Engineer: The site on this target is a mixed one. A tryptophan, a leucine and a tyrosine offer greasy and aromatic surface, but asparagines, serines and glycine-rich loops surround them, with polar groups that want hydrogen-bonding partners. A binder has to cover the first without stranding the second. The target is a pentapeptide repeat-containing protein from unclassified Nostoc, and the binder is a 71-residue minibinder.

Target sequence: MDAEELLRRYAAGERDFTRVDLEGSNLSGSNLSGSNLSRAQLAWVNLGGADLTGADLTGNLMDNTLYCNTTLPDGAIIVEATYFD

Starting binder sequence: QTAKEASREHGLAKYLNGDEELADRFADLVEKEIENGEEIDEEELLEGESEQTKSGFLMFKHMLKKIMAAQ

This is the structural model for those sequences.
Amino acid sequence: MDAEELLRRYAAGERDFTRVDLEGSNLSGSNLSGSNLSRAQLAWVNLGGADLTGADLTGNLMDNTLYCNTTLPDGAIIVEATYFD
Amino acid sequence: QTAKEASREHGLAKYLNGDEELADRFADLVEKEIENGEEIDEEELLEGESEQTKSGFLMFKHMLKKIMAAQ
């Protein structure tokens, strides 16, 4: 699944994205609040500016995933560019 | 392989909203940083750009450097 399809489904009201493969996707500035992304493949994903409030990120693969001005599930914001490994 | 060739082969313009011309320009800058130690002044380069463009450049550079180091 690519970022465009993910965001289209999200806009249509879908929230269950368990185990989706999003590796290398550009999700910058996206609204993914309330999404179940548990066990998703997020390696090499740009999450800069993304809103993940209330999202489930447990069990993810996040090698080289970029967080910058990213709102985390608990509402905390990572301001400075951080590459998760 | 040049940084521009690596960028195009791996489709890295995806982090820059598909802007291949911008990707070529950024790839040249990253190559100069790798080859000559010419540090990119990111604050100056990205002045006035959206937050999406800023994060896109950071991801673009990060991935391109990893690709170039592997060859």
């Amino acid at each position: 699944m690519d970022a465009e399809e993910l965001l289209r489904r999200y806009a249509a009201g879908e929230r269950d994205f368990t185990r989706v493969d999003l590796e290398g996707s550009n999700l910058s500035g996206s609204n993914l609040s309330g999404s179940n992304l548990s066990r998703a493949q997020l390696a090499w994903v740009n999450l800069g500016g993304a809103d993940l409030t209330g999202a489930d990120l447990t069990g993810n693969l996040m090698d080289n995933t970029l967080y910058c001005n990213t709102t985390l599930p608990d509402g905390a914001i990572i301001v400075e560019a951080t590459y998760f490994d | 392989q040049t940084a521009k060739e690596a960028s195009r082969e791996h489709g890295l313009a995806k982090y820059l909203n598909g802007d291949e011309e911008l990707a070529d320009r950024f790839a040249d800058l990253v190559e100069k940083e790798i080859e000559n130690g010419e540090e990119i002044d990111e604050e100056e380069l990205l002045e006035g750009e959206s937050e999406q463009t800023k994060s896109g450049f950071l991801m673009f550079k990060h991935m391109l450097k990893k690709i170039m180091a592997a060859q």

Analyst: One caution first: the structures and the outcomes here are all computed, and none has been measured. The binder reaches the target mainly through helix 2, with Lys14 and Tyr15, and helix 5, from residue 51 to 66. The starting design is the first parent, and each change is judged against the parent of the moment.

Engineer: Round one is Lys14Leu + Leu58Ile. What do those binder residues touch, and what is the predicted consequence for target engagement?

Analyst: In the parent, Lys14's side chain hydrogen-bonds to the backbone of target Gly24, and its own backbone bonds to target Asn26. Leu58 makes a backbone hydrogen bond to target Tyr83. The prediction is much weaker engagement, so the parent stays. The model finds no placement it trusts, which leaves no new contacts to read. Leucine cannot replace the lysine side chain's hydrogen bond, a likely problem, but the pair doesn't show which change matters more.

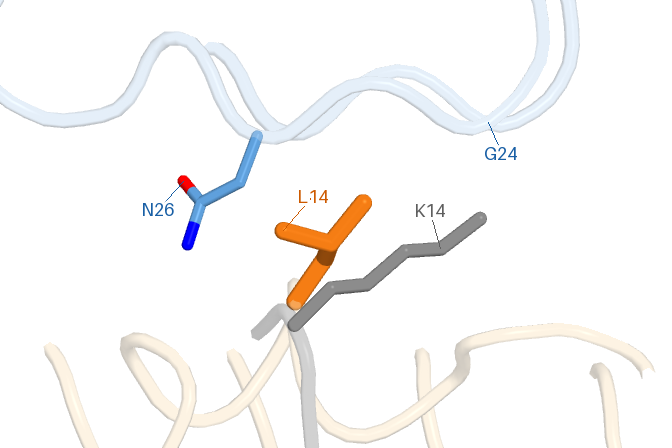
Binder change Lys14Leu beside target Gly24 and Asn26, with the old side chain in gray, the new one in orange and the target's residues in blue. In every panel, a dashed line is a polar contact in that particular model; the text counts only contacts that most of the models share.

Engineer: Round two is Lys14Gln alone, at the same contacts with target Gly24 and Asn26. What does a polar but uncharged side chain do to the predicted affinity?

Analyst: It lowers it, by a large margin, and the parent stays. Again the pose is not reliable. Glutamine can still hydrogen-bond, so polarity alone seems not to be enough here; lysine's length or charge may be what counts.

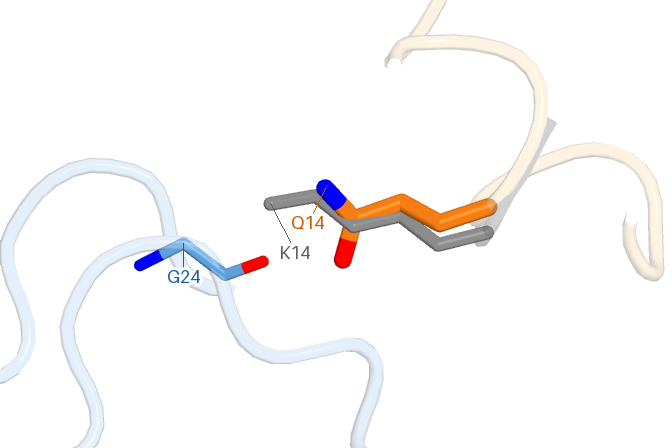
Binder change Lys14Gln beside target Gly24.

Engineer: Round three is Tyr15Phe + Gln52Ser. Tyr15's side chain hydrogen-bonds to the backbone of target Gly24 and Trp44 and lies against target Asn26 and Asn46, while Gln52 rests on target Ser28. What is the impact on binding strength?

Analyst: Predicted binding strength is essentially unaffected, so the parent stays. Phe15 gives up the hydrogen bonds but keeps its ring against target Gly24, Asn26 and Asn46, and Ser52 now hydrogen-bonds to target Ser28. The retained ring may explain the small effect, though a loss at one position could be hidden by a gain at the other.

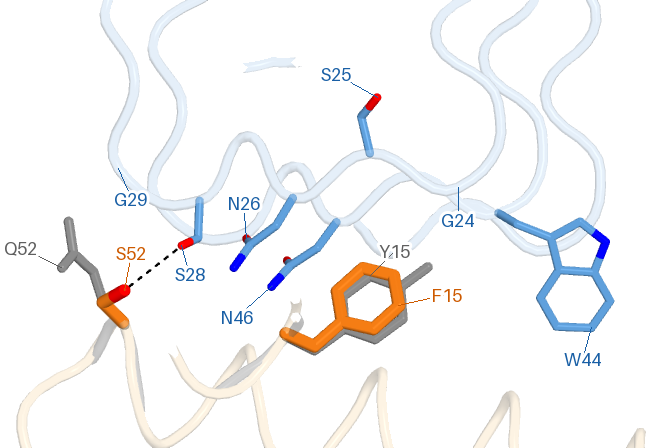
Binder changes Tyr15Phe and Gln52Ser near target Gly24, Asn26, Ser28, Trp44 and Asn46.

Engineer: Round four is Leu58Asn, where the parent's leucine has its backbone hydrogen bond to target Tyr83. True or false: this change would favor binding?

Analyst: False; the prediction is that it strongly disfavors binding. The parent stays. There is no dependable pose for the variant. Target Leu66 and Ala81 lie nearby, so a polar side chain is probably poorly matched to the surroundings.

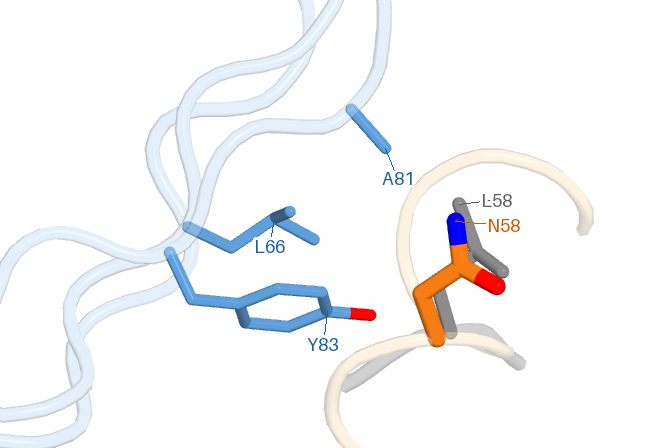
Binder change Leu58Asn, laid onto the earlier design's pose, near target Leu66, Ala81 and Tyr83.

Engineer: Round five is Glu51Ile. The glutamate hydrogen-bonds to target Asn69, and isoleucine can't do that with its side chain. What happens to engagement?

Analyst: Engagement is predicted to be stronger, and Glu51Ile becomes the new parent. Ile51 nestles against target Gly49 and Asn69, and Gln52 next door adds contact with target Gly29. The likely reason is that packing a nonpolar side chain here is worth more than the lost hydrogen bond.

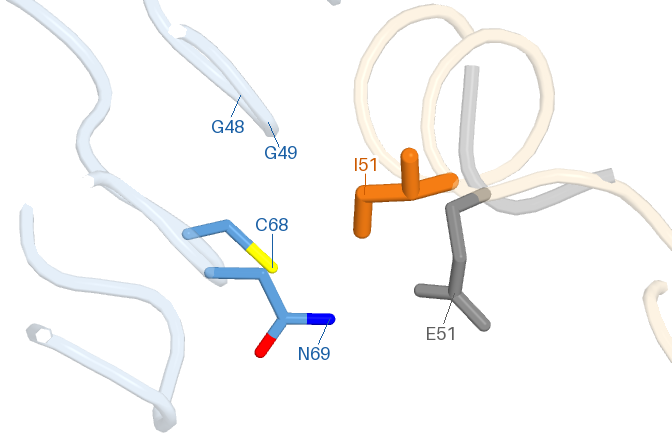
Binder change Glu51Ile near target Gly48, Gly49, Cys68 and Asn69.

Engineer: Round six is Tyr15Arg + Ile51Leu on that parent. Tyr15 still has its hydrogen bonds to the backbone of target Gly24 and Trp44 and its packing on Asn26 and Asn46, and Ile51 packs on target Gly49 and Asn69. What does the pair do to affinity?

Analyst: Predicted affinity drops sharply, and the parent stays. The model loses confidence in the pose. Arginine removes the aromatic ring at 15, a plausible cause, but Ile51Leu comes along with it and could share the blame.

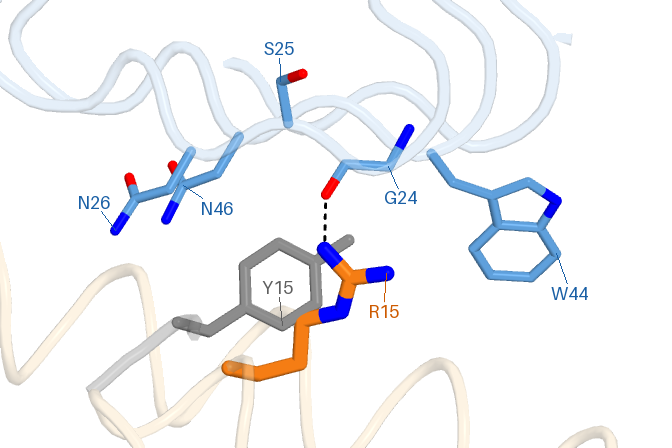
Binder change Tyr15Arg near target Gly24, Ser25, Asn26, Trp44 and Asn46.

Engineer: Round seven is Tyr15Trp by itself, a larger ring in place of the tyrosine and its contacts with target Gly24, Asn26, Trp44 and Asn46. What is the impact on binding strength?

Analyst: No meaningful change in predicted binding strength; the parent stays. Trp15 packs on target Gly24, Ser25, Asn26 and Asn46 but loses the tyrosine's hydrogen bonds. Elsewhere, Leu58 gains packing on target Leu66, while Lys14 loses its backbone bond to Asn26 and His62 its packing on Asn64. These gains and losses plausibly cancel.

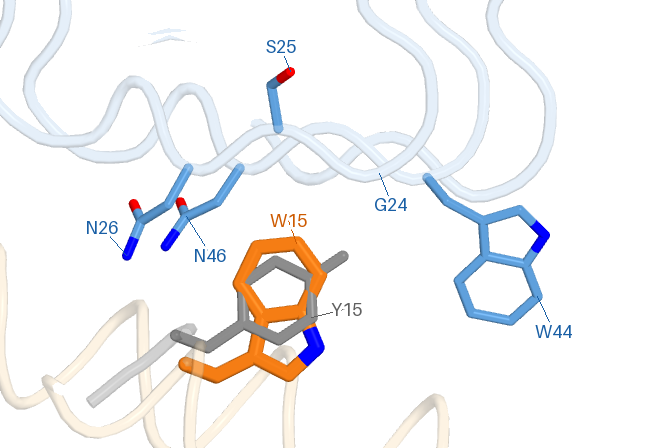
Binder change Tyr15Trp near target Gly24, Ser25, Asn26, Trp44 and Asn46.

Engineer: Round eight is Gln52Ile + His62Ile. Gln52 packs on target Ser28 and Gly29; His62 packs on Trp44, Asn64 and Tyr83 and hydrogen-bonds to Asn64. True or false: the pair would favor binding?

Analyst: False; it is predicted to disfavor binding strongly, and the parent stays. Ile52 keeps the same neighbors, but Ile62 touches only target Tyr83. Lys66 picks up a hydrogen bond to target Asn64, while Leu58 loses its backbone bond to Tyr83. The losses at 62 look like the likelier cause, though the two changes are not separated.

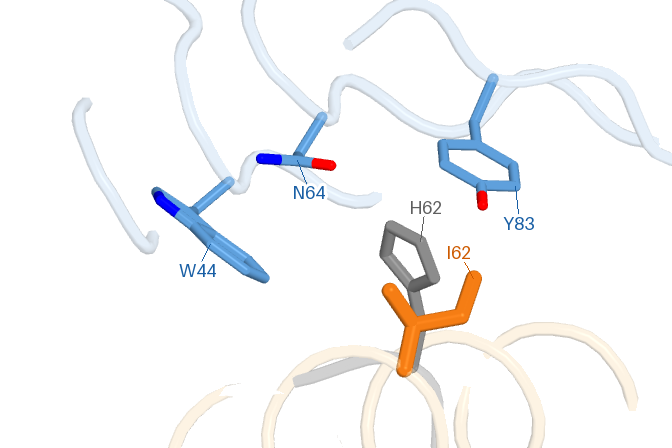
Binder change His62Ile near target Trp44, Asn64 and Tyr83.

Engineer: Round nine is His62Tyr, at the same histidine between target Trp44, Asn64 and Tyr83. What is the consequence for engagement?

Analyst: Much weaker engagement, by prediction. The parent stays. No trustworthy pose emerges, so the contacts can't explain it. Tyrosine's greater bulk is one possible reason.

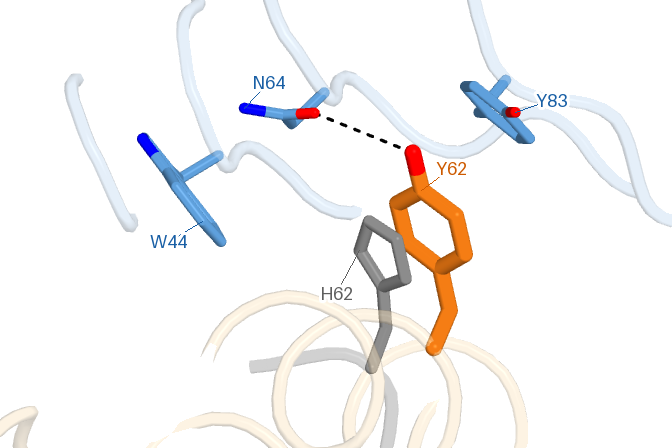
Binder change His62Tyr near target Trp44, Asn64 and Tyr83.

Engineer: Round ten is Lys32Arg + Lys66Tyr. Lys32 has no steady contact with the target, and Lys66 packs on target Trp44. What happens to affinity?

Analyst: Predicted affinity rises, and the pair becomes the new parent. Tyr66 still packs on target Trp44, Arg32 remains out of contact, and Tyr15 gains a backbone hydrogen bond to target Asn26. An aromatic side chain against a tryptophan is a sensible match, but the changes arrive together, so the credit stays shared.

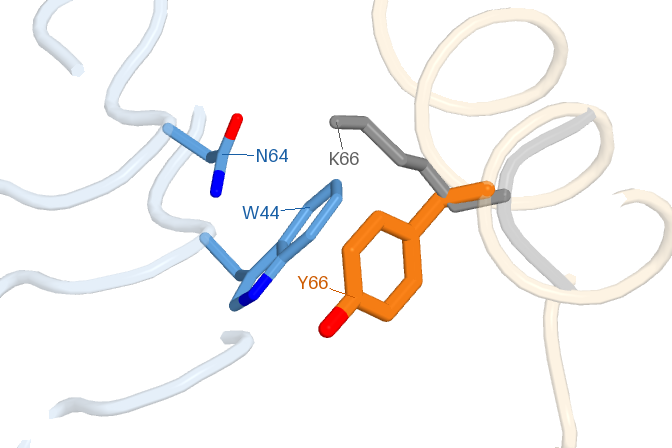
Binder change Lys66Tyr near target Trp44 and Asn64.

Engineer: Round eleven is Ser55Gly + Met59Ala. Ser55 hydrogen-bonds to target Asn46, and Met59 packs on target Trp44, Val45, Asn46 and Leu66. What is the impact on binding strength?

Analyst: Predicted binding strength falls steeply, so the parent stays. The model can't place the variant with confidence. Both changes cut side chains back and probably give up contact, but this round can't say which loss weighs more.

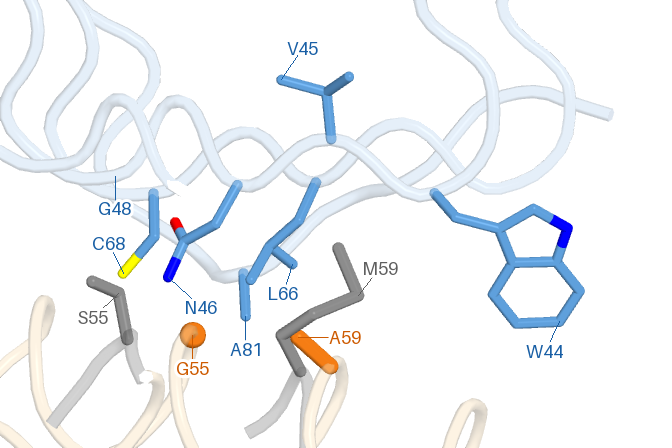
Binder changes Ser55Gly and Met59Ala near target Trp44, Val45, Asn46 and Leu66.

Engineer: Round twelve is Met59Lys alone, putting a charge where methionine packs on those same four target residues. True or false: it would favor binding?

Analyst: False; binding is predicted to be strongly disfavored, and the parent stays. The pose is again unreliable. A charged side chain is probably a poor substitute for a nonpolar one beside target Trp44 and Leu66.

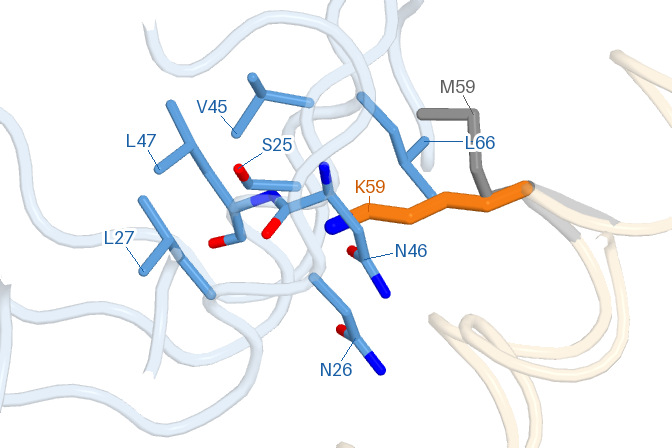
Binder change Met59Lys, laid onto the earlier design's pose, near target Asn26, Val45, Asn46 and Leu66.

Engineer: Round thirteen is Gly56Ser. The glycine makes only slight contact with target Asn46, and serine is a small addition. What does it do to engagement?

Analyst: It probably weakens engagement greatly, so the parent stays. Ser56 only grazes target Asn26, Ser28 and Asn46. Meanwhile Lys14 loses its backbone hydrogen bond to Asn26, and Tyr15 its packing there. Even a small side chain may crowd this spot.

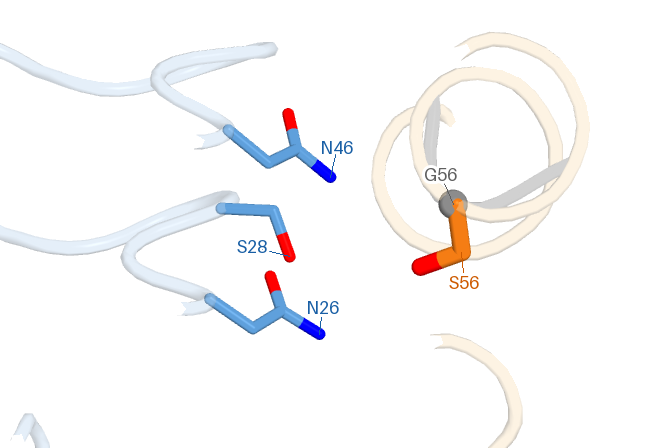
Binder change Gly56Ser near target Asn26, Ser28 and Asn46.

Engineer: Round fourteen is Leu58Asp, again at the residue whose backbone bonds to target Tyr83. What happens to affinity?

Analyst: Predicted affinity falls by a large margin; the parent stays. Yet Asp58 keeps the backbone bond, adds a side-chain hydrogen bond to target Tyr83 and packs on it, and Met59 also reaches Tyr83. Tyr15 does lose its backbone bond to Asn26. The likely cost is a negative charge placed near nonpolar Leu66 and Ala81 of the target.

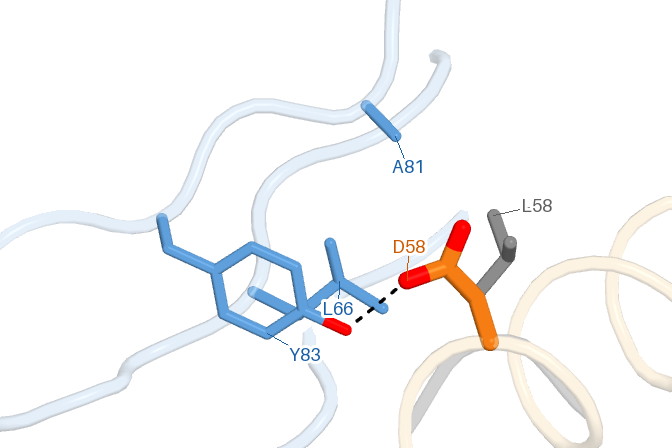
Binder change Leu58Asp near target Leu66, Ala81 and Tyr83.

Engineer: Round fifteen is Lys14Tyr, replacing the lysine that holds target Gly24 with its side chain and Asn26 with its backbone. What is the impact on binding strength?

Analyst: A large predicted decrease, and the parent stays. Tyr14 hydrogen-bonds to the backbone of target Asn26 and packs on it, but the bond to Gly24 goes. Neighboring Tyr15 loses its packing on Gly24, its backbone bond to Asn26 and its side-chain bond to the backbone of Trp44. The bulkier ring probably disturbs its neighbor.

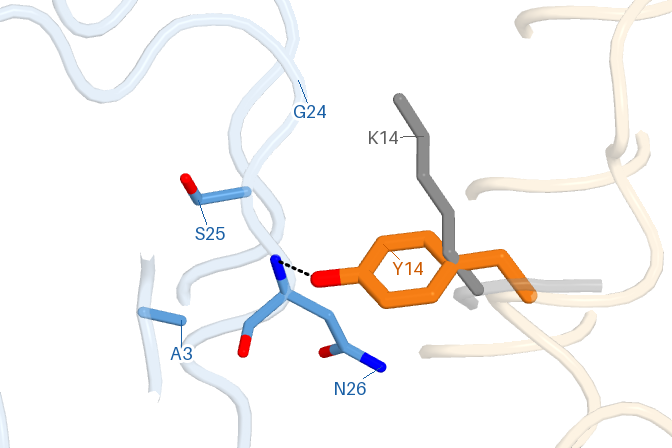
Binder change Lys14Tyr near target Ala3, Gly24, Ser25 and Asn26.

Engineer: Round sixteen is His62Arg, where histidine packs on target Trp44, Asn64 and Tyr83 and hydrogen-bonds to Asn64. True or false: it would favor binding?

Analyst: True, by prediction, and His62Arg joins the parent. Arg62 keeps the hydrogen bond to target Asn64 and the packing on Trp44 and Tyr83. The contact list hardly changes, so it doesn't explain the gain by itself; a positive charge beside two aromatic residues may help.

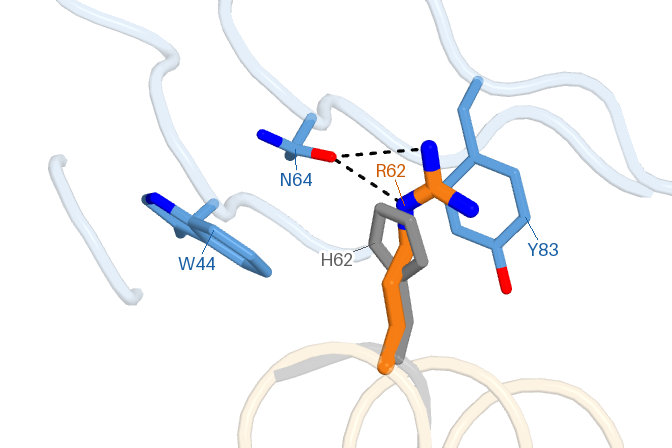
Binder change His62Arg near target Trp44, Asn64 and Tyr83.

Engineer: Round seventeen is Tyr15Ile + Ile51Met. Tyr15 now packs on target Gly24, Asn26 and Asn46, with side-chain bonds to the backbone of Gly24 and Trp44 and a backbone bond to Asn26; Ile51 packs on Gly49 and Asn69. What is the consequence for engagement?

Analyst: Much weaker engagement is predicted, and the parent stays. No confident placement comes back. Losing the ring at 15 is a reasonable suspect, but the change at 51 is not ruled out.

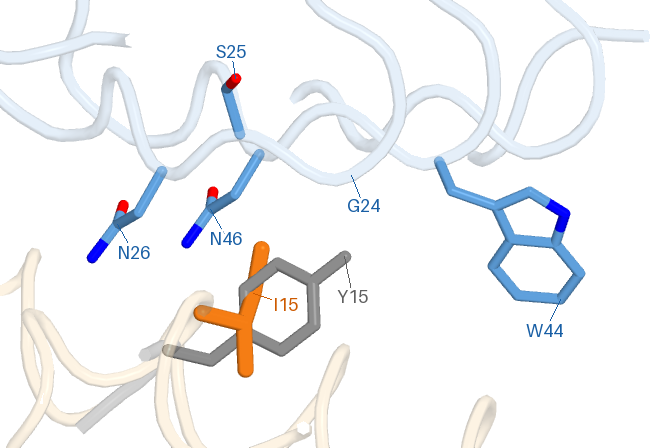
Binder change Tyr15Ile near target Gly24, Ser25, Asn26, Trp44 and Asn46.

Engineer: Round eighteen is Leu58Met, with the leucine now only lightly touching target Leu66, Ala81 and Tyr83. What does it do to affinity?

Analyst: Nothing meaningful: predicted affinity holds steady, and the parent stays. Met58 packs on target Leu66 and Ala81. One nonpolar side chain replaces another, which fits the small effect.

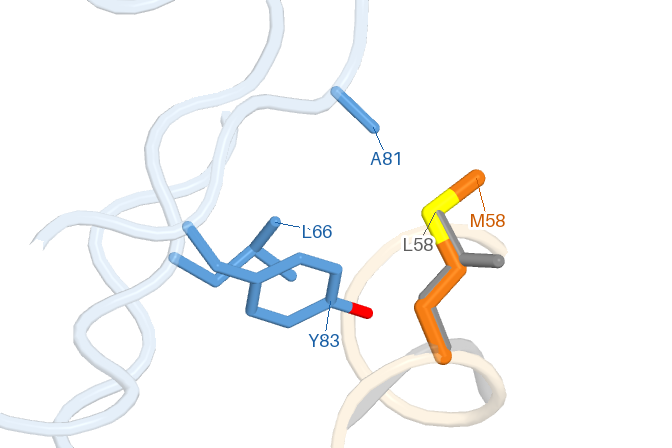
Binder change Leu58Met near target Leu66, Ala81 and Tyr83.

Engineer: Round nineteen is Arg62Trp, trading the arginine that packs on target Trp44 and Tyr83 and bonds to Asn64 for a large ring. What is the impact on binding strength?

Analyst: Predicted binding strength drops heavily, so the parent stays. Trp62 packs on more of the target, namely Trp44, Asn64, Thr65, Leu66 and Tyr83, and Met59 gains contact with Val45. But the hydrogen bond to Asn64 is gone, and the added packing probably doesn't make up for it.

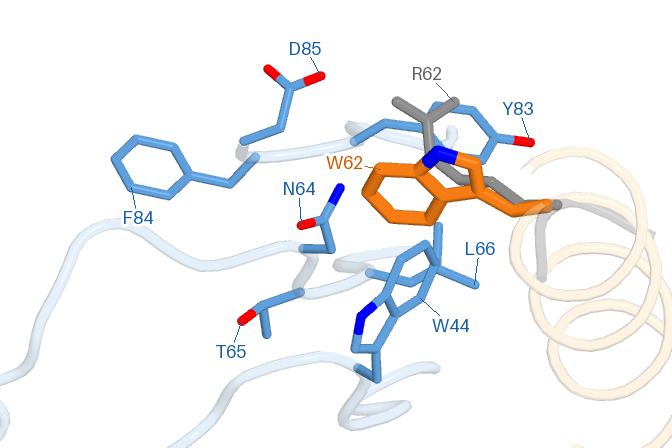
Binder change Arg62Trp near target Trp44, Asn64, Thr65, Leu66 and Tyr83.

Engineer: So which design stands as the overall best?

Analyst: The parent from round sixteen, which carries Glu51Ile, Lys32Arg, Lys66Tyr and His62Arg. It is predicted to bind far better than the starting design.

Final binder sequence: QTAKEASREHGLAKYLNGDEELADRFADLVEREIENGEEIDEEELLEGESIQTKSGFLMFKRMLKYIMAAQ

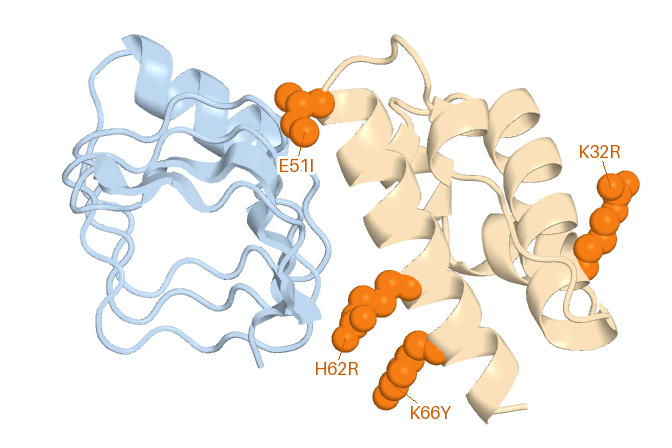
The whole final complex, with the target in pale blue, the binder in pale orange and the side chains that differ from the start as orange spheres.

Engineer: What does this target want from a binder?

Analyst: On helix 2, the predictions favor keeping Lys14 for target Gly24 and Asn26; leucine, glutamine and tyrosine all accompany large losses, though leucine is tested only in a pair. Position 15 favors an aromatic ring. Tryptophan holds steady alone and phenylalanine does so in a pair, while arginine and isoleucine fail only alongside changes at 51.

On helix 5, position 51 favors isoleucine over glutamate against target Gly49 and Asn69; leucine and methionine there are never tested alone. Position 58 wants a nonpolar side chain, with leucine and methionine equivalent and asparagine and aspartate poor. Met59 should stay nonpolar beside target Trp44 and Leu66, since lysine there is costly, and cutting it to alanine looks risky. Gly56 is best left bare.

Position 62 favors a side chain that bonds to target Asn64 while lying against Trp44 and Tyr83. Arginine does best, then histidine, while tyrosine and tryptophan do badly. Tyrosine at 66 suits target Trp44, with its credit shared with Lys32Arg. Ser55 and Gln52 make useful-looking polar contacts, but no round isolates either.

The broad lesson is to match greasy with greasy, keep the key polar bonds, and avoid judging a change by contact alone: Asp58 and Trp62 both gain contacts, and both are predicted to bind much worse.